User: The target is a bacterial Roadblock/LAMTOR2 domain-containing protein, possibly a single domain of it: MAKLDQLIREIQTELGADFLYMEVVGSDGLSIAGANLTSLDVAAVAARLTMVVKLAGKVADKLNLGEVEENLITVDKGYSLMHELGDGSYFVVLGLARDAALGVARMLMKDYSEQLWDAIPR

The starting minibinder is: GVDDVEDVHEEVAELAGINESRFNPGDVRFREREWEDEDGDERIRIILYFVDDDDDEDEALYAYVFDSNGGKVKVHIHVFSSPEALEDFVAAQ

Predicted complex (target, then binder):
């Protein structure tokens, strides 16, 4: 838990003003660690986004498209980037400002995904 | 393939029902593009989107864009407040 919190703070620092929230979420939709700079109920957001990830996975499987490595949701106020960790039992939900550089966020998810996975108590 | 896309209506409705939605299979639409990119890689784009043909003006509308490249998929979900905005988006794809 302490290591996971440290990794989240590193990502927050790298993203600066683009960072809105981050949650590490189990497949049951429950957040185990995070940081939230908004007034949103991010736990409720994470639970809803778990359903999105599941739907996207099922559609990709049914259509034989391949492995889903990323889900991105675009809204008026920003983005939510979802990135699977390890065997898919956990994922990151990363909330980003509307003007965020998505390339940087994607790079950070790629660079940190193994460390985040290893830091999950299990 | 294309035929597989048409078979997913009932499965999508079933999955959406798990999440409290009263999802009508007839409200699900699919579009597919296949092409070869500049590097010679086979690309597939599927757009799954939801039309509201019966009711609730305040409900958000969604389009899921699946971009497949070499067996790796990126999904981009777009949210709309009106059927017109959704239709314009889909037509532009």
């Amino acid at each position: 838990m302490a290591k996971l919190d440290q990794l989240i703070r590193e990502i927050q620092t790298e993203l600066g003003a683009d960072f809105l929230y981050m949650e590490v979420v189990g497949s049951d939709g429950l957040s185990i660690a995070g940081a939230n700079l908004t007034s949103l109920d991010v736990a409720a957001v994470a639970a809803r986004l778990t359903m999105v990830v599941k739907l996207a996975g099922k559609v990709a499987d049914k259509l034989n498209l391949g492995e889903v490595e990323e889900n991105l949701i675009t809204v008026d106020k920003g983005y939510s980037l979802m990135h699977e960790l390890g065997d898919g039992s956990y994922f990151v939900v990363l909330g980003l400002a509307r003007d965020a550089a998505l390339g940087v966020a994607r790079m950070l998810m790629k660079d940190y995904s193994e460390q985040l996975w290893d830091a999950i108590p299990r | 393939g294309v035929d597989d896309v048409e078979d997913v209506h009932e499965e999508v409705a079933e999955l959406a029902g798990i999440n409290e939605s009263r999802f009508n299979p007839g409200d699900v639409r699919f579009r597919e593009r296949e092409w070869e990119d500049e590097d010679g890689d086979e690309r597939i784009r599927i757009i799954l989107y939801f039309v509201d043909d019966d009711d609730d003006e305040d409900e958000a509308l969604y389009a899921y864009v699946f971009d497949s490249n070499g067996g790796k998929v990126k999904v981009h979900i777009h949210v709309f407040s009106s059927p017109e905005a959704l239709e314009d988006f889909v037509a532009a794809q």

Reply: All structures and binding effects here are model predictions, so experiments might show something different.

User: The first candidate is L15M/I77H. Binder Leu15, in helix 1, touches target Leu55; Ile77, in strand 4, touches target Val52 and Ile73 and pairs backbones with Leu72 and Thr74. Is binding increased, decreased, or unchanged?

Reply: Greatly increased, as predicted, making this the reference. Met15 also reaches target Ala56, while His77 keeps the pairing and hydrogen-bonds to target Asn71. Longer reach and a polar partner may both help.

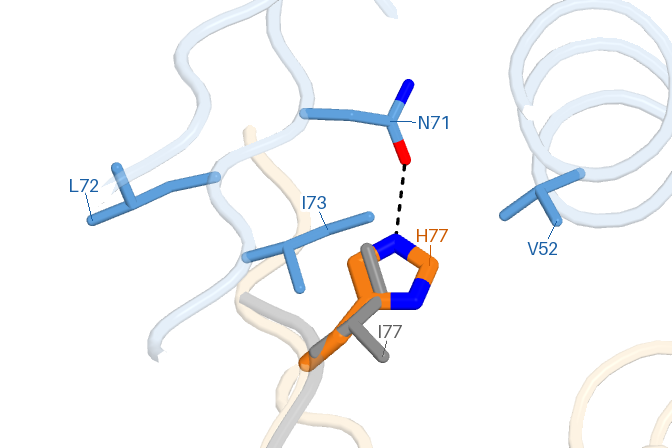
I77H beside target Val52, Asn71, Leu72 and Ile73, with the old side chain gray, the new orange and target residues blue. Each close-up shows one of several predicted models, with close polar atoms joined by dashes; the description keeps to bonds found in a majority of the models.

User: Quick check on E11R/F66V: gain, loss, or wash? Binder Glu11, in helix 1, touches target Leu55, Lys58 and Val59 and salt-bridges Lys62. Phe66, in strand 3, covers target Ala56, Val59, Ala60 and Leu65.

Reply: A large predicted loss. Arg11 keeps only target Leu55, and Val66 only Leu65. Arginine probably repels the lysines, while valine covers less hydrophobic surface.

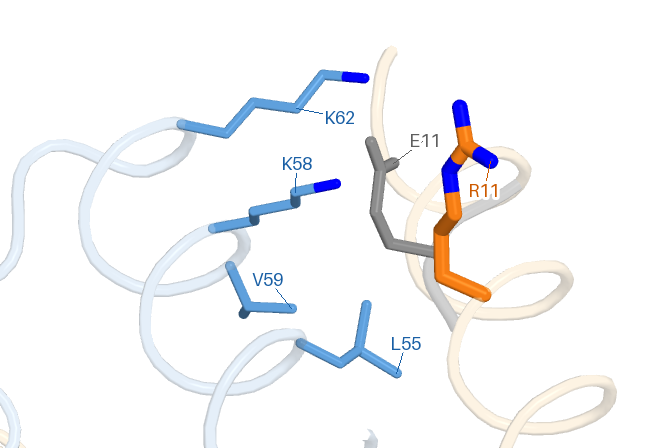
E11R with target Leu55, Lys58, Val59 and Lys62.

User: Would F23E/H77L bind less well than the reference? Binder loop residue Phe23 has no lasting contact; His77 hydrogen-bonds to target Asn71.

Reply: Yes, much less well in the prediction. Glu23 stays unengaged. Leu77 touches target Val52 but cannot hydrogen-bond to Asn71, a plausible cost, though Glu23 might also unsettle the fold.

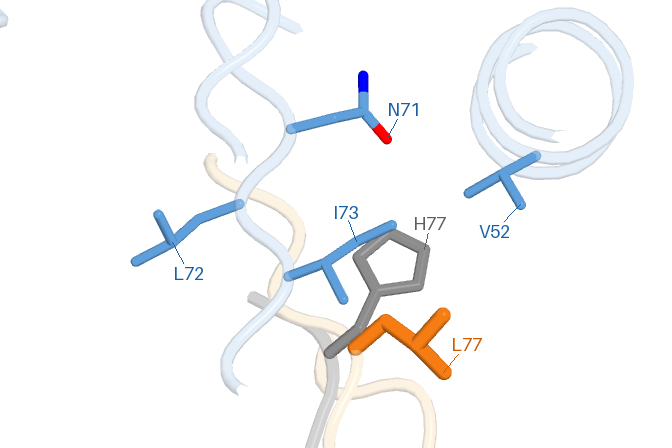
H77L with target Val52, Asn71, Leu72 and Ile73.

User: How's binding affected by E11D/F66K? These replace the binder's bridge to target Lys62 and its ring over Val59.

Reply: Very negatively, by prediction. The model cannot place the binder reliably, so new contacts are unknown. Lysine against a hydrophobic patch is a plausible culprit.

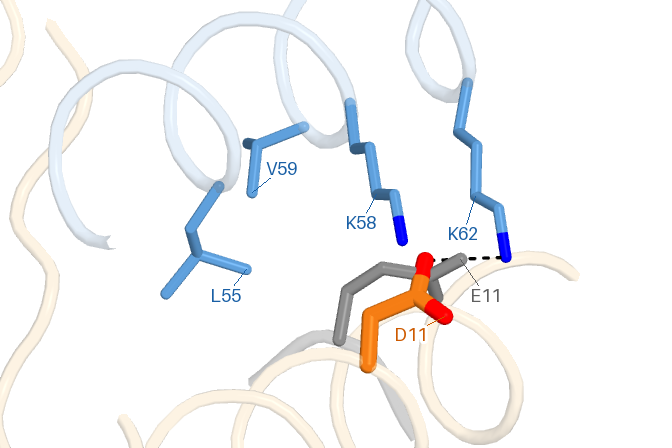
E11D with target Leu55, Lys58, Val59 and Lys62.

User: Would V5I/E11R hurt binding? Binder Val5, in helix 1, grazes target Leu63, and Glu11 bridges to Lys62.

Reply: Yes, it's predicted to hurt badly. The binder shifts, Ile5 meets target Tyr21 and Leu40, and Arg11 has no lasting partner. Charge reversal again looks suspect.

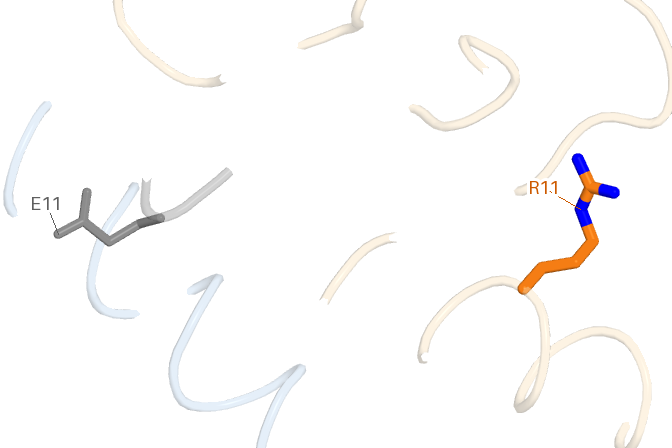
E11R, with no target residue near enough to draw.

User: Describe how I46G/K74R binds compared with the reference. Binder Ile46, in strand 2, touches target Leu63 and Leu65; Lys74, in strand 4, touches target Glu69 and Glu70, near Arg106.

Reply: It is predicted to bind far more weakly. Arg74 salt-bridges target Glu70 but remains near the like-charged Arg106. Gly46 loses both leucines, probably leaving a hydrophobic gap, although binder Phe30 now reaches them.

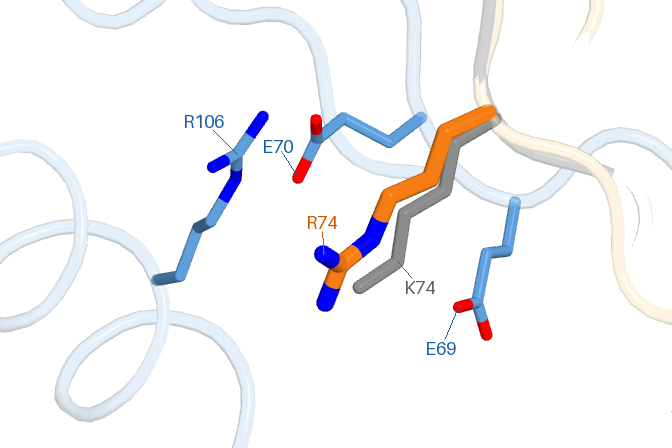
K74R with target Glu69, Glu70 and Arg106.

User: Classify binding for V5I/Y62F as increased, decreased, or unchanged. Binder Val5 skims target Leu63; Tyr62, in strand 3, has no steady partner.

Reply: Essentially unchanged in the model, so the reference stays. Neither new residue holds a contact. Tolerance of Ile5 here points to Arg11 as the problem in V5I/E11R.

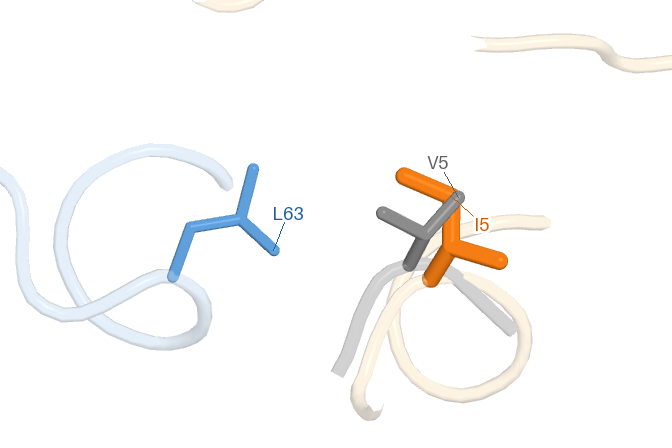
V5I with target Leu63.

User: D4N/E11D: gain, loss, or wash? Binder loop residue Asp4 brushes target Lys62, Leu63 and Asn64, while Glu11 bridges to Lys62.

Reply: A predicted wash. Asn4 hydrogen-bonds to the backbone of target Lys62 and touches Leu63, and Asp11 bridges both Lys58 and Lys62. A shorter acid apparently suffices, implicating Lys66 in E11D/F66K.

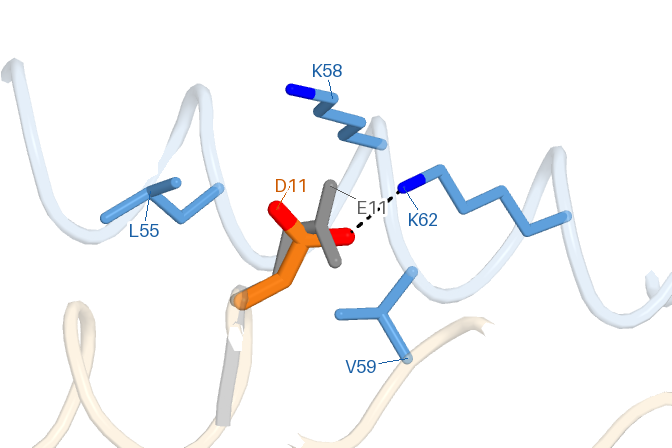
E11D with target Leu55, Lys58, Val59 and Lys62.

User: Would D4I/E11K bind less well? Both binder acids lie by target Lys62, Asp4 loosely and Glu11 in a salt bridge.

Reply: Yes, far less well, the model suggests. Ile4 touches target Lys62, but Lys11 retains only Leu55. Like arginine, it probably suffers beside the target's lysines.

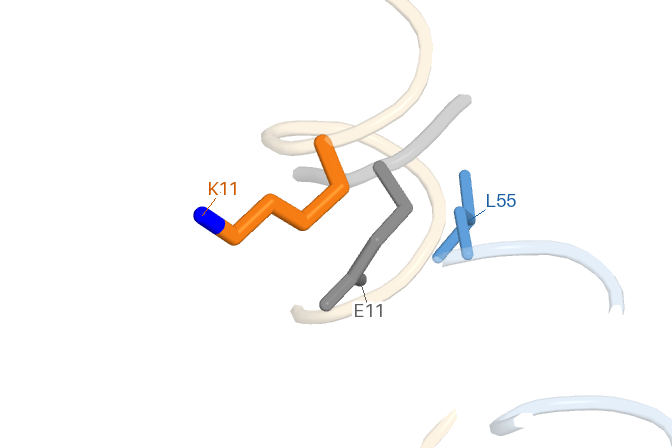
E11K with target Leu55.

User: How's binding affected by M15E/H77I? Binder Met15 rests on target Leu55 and Ala56; His77 hydrogen-bonds to Asn71.

Reply: Very negatively, in the prediction. The binder repositions, with Glu15 turning to target Lys58 and Lys62, and Ile77 regaining Val52 without the Asn71 bond. A charge likely fits poorly in methionine's hydrophobic spot.

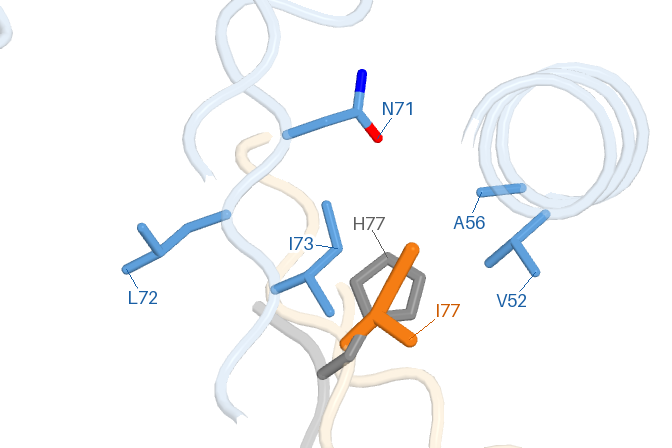
H77I with target Val52, Ala56, Asn71, Leu72 and Ile73.

User: Would V5A/V8F hurt? Binder Val5 grazes target Leu63, and Val8, also in helix 1, nestles against target Val59, Lys62 and Leu63.

Reply: Yes, it's predicted to hurt. Ala5 has no steady partner, and Phe8 lies on target Leu55 and Ala56 instead. The ring may be too bulky for valine's place.

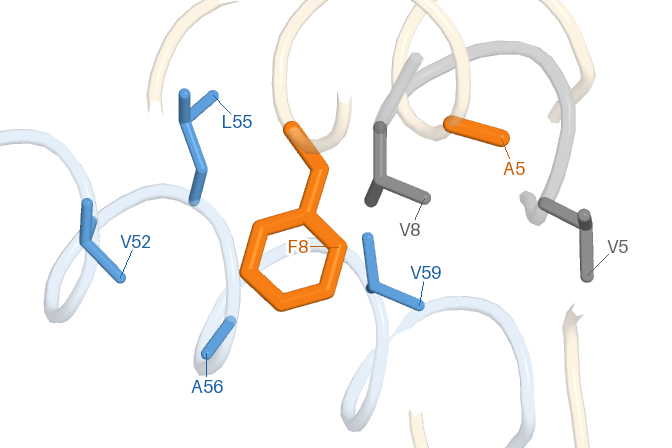
V8F and V5A with target Val52, Leu55, Ala56 and Val59.

User: Describe how E20G/H78Q compares. Neither binder Glu20, in a loop, nor His78, in strand 4, has a lasting target contact.

Reply: It is predicted to bind more tightly and becomes the reference. Gln78 touches target Thr74. Gly20 stays unengaged, but binder Met15 gains target Val52, and binder Ile18 gains Arg48 and Met51. Glycine may let the helix end settle closer, though neither replacement is isolated.

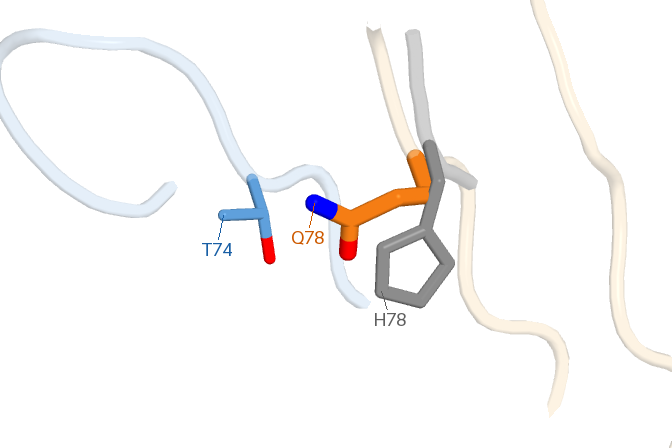
H78Q with target Thr74.

User: With V5I/Y49W, is binding increased, decreased, or unchanged? Binder Val5 brushes target Leu63; Tyr49, in strand 2, holds no contact.

Reply: About unchanged, as computed. Ile5 now rests on target Leu63, while Trp49 remains unengaged. Both positions seem peripheral.

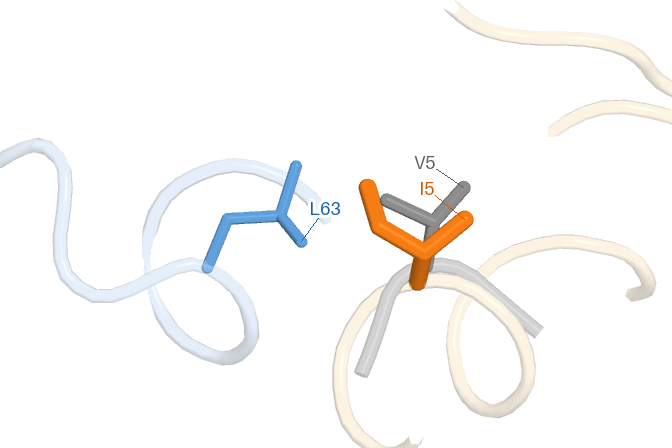
V5I with target Leu63.

User: F66L/H77F: gain, loss, or wash? Binder Phe66 covers target Ala56, Val59, Ala60 and Leu65; His77 touches Ile73 and hydrogen-bonds to Asn71.

Reply: A predicted loss. Leu66 gives up target Ala56, and Phe77 keeps the strand pairing and Ile73 but loses Asn71. Reduced coverage or the missing hydrogen bond could explain it.

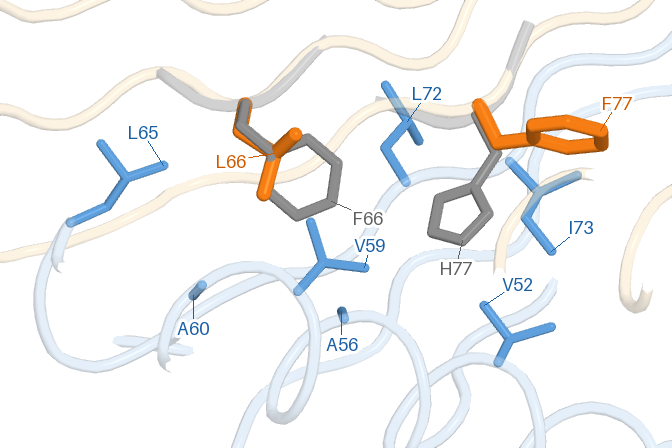
H77F and F66L with target Val52, Ala56, Val59, Ala60, Leu65, Leu72 and Ile73.

User: Would M15S/I44F bind less well? Binder Met15 spans target Val52, Leu55 and Ala56; Ile44, in strand 2, touches Leu65.

Reply: Yes, much less well by prediction. Ser15 keeps only target Leu55, and Phe44 loses Leu65. Thinner hydrophobic packing at both sites is the likely cause.

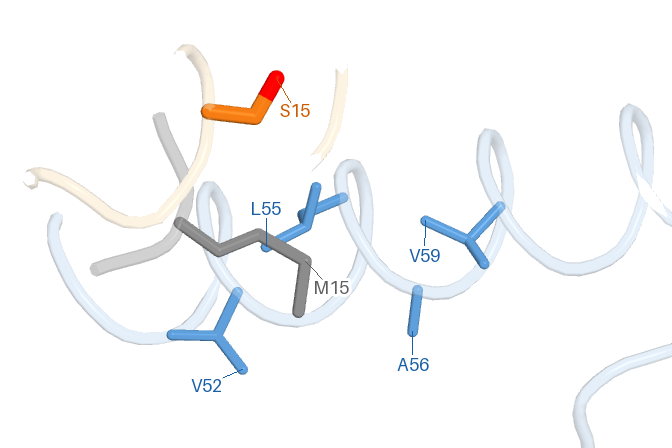
M15S with target Val52, Leu55, Ala56 and Val59.

User: How's binding affected by E11D/S81K? Binder Glu11 touches target Leu55 and bridges to Lys62; loop residue Ser81 has no steady partner.

Reply: It isn't, really, in the model. Asp11 bridges target Lys58 and Lys62, and Lys81 bridges target Asp76. Extra salt bridges may add little when exposed to water.

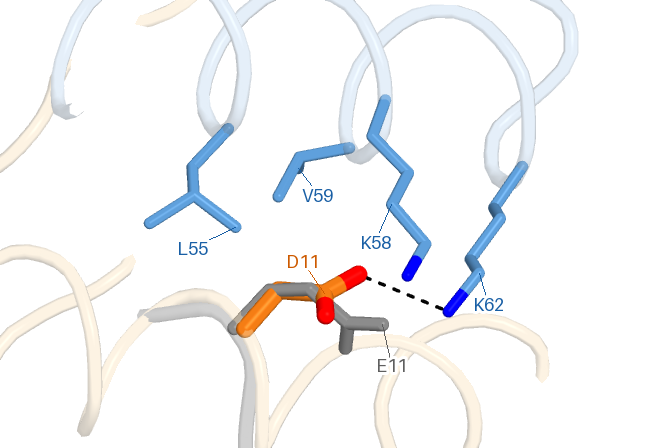
E11D with target Leu55, Lys58, Val59 and Lys62.

User: Would G17K/V28F hurt? Binder Gly17, in helix 1, and Val28, in strand 1, make no lasting target contacts.

Reply: No real effect is predicted. Neither new side chain engages the target, which probably explains the tolerance.

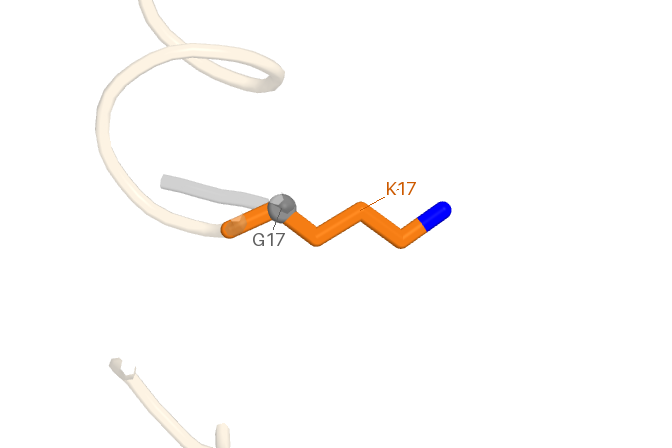
G17K, with no target residue near enough to draw.

User: Describe how V12P/E14Q compares. In binder helix 1, Val12 skims target Val59 and Glu14 touches Leu55.

Reply: It is expected to bind far more weakly. The binder shifts, Pro12 lands on target Ile73, and Gln14 has no steady partner. Proline likely disrupts the helix.

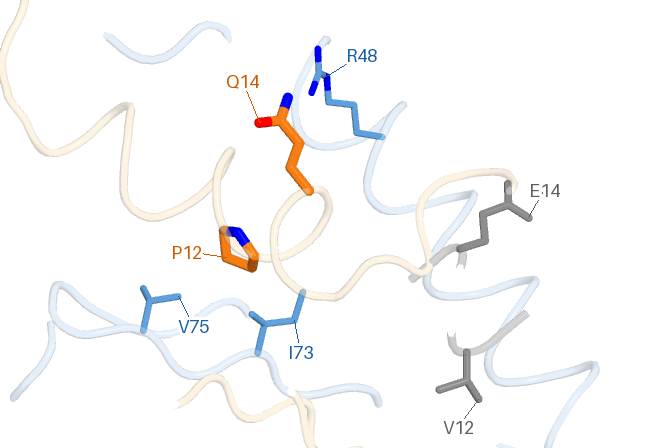
V12P and E14Q with target Arg48, Ile73 and Val75.

User: Which design is best overall?

Reply: The one carrying L15M/E20G/I77H/H78Q, predicted to bind far better than the start: GVDDVEDVHEEVAEMAGINGSRFNPGDVRFREREWEDEDGDERIRIILYFVDDDDDEDEALYAYVFDSNGGKVKVHHQVFSSPEALEDFVAAQ

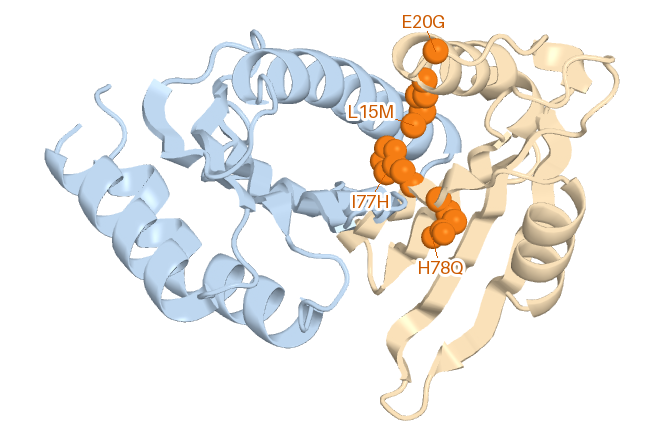
The final complex, with the target pale blue, the binder pale orange and changed side chains as orange spheres.

User: What does this target want from a binder?

Reply: The predictions favor pairing binder strand 4, notably Val73, Val75 and His77, with the target backbone from Glu67 to Thr74. Histidine at 77 offers target Asn71 a hydrogen bond that hydrophobic residues cannot.

They also favor hydrophobic cover over the target's Met51 to Leu65 stretch: compact binder Val8, long Met15, aromatic Phe66, and isoleucines at 18, 44 and 46. Binder position 11 suits either glutamate or aspartate, facing target Lys58 and Lys62. Gly20 and Gln78 are favored as a pair.

They argue against positive charge at binder position 11, bulk at 8, proline in helix 1, and smaller or charged residues at 15, 46 and 66. Because replacements come in pairs, these individual preferences remain inferences.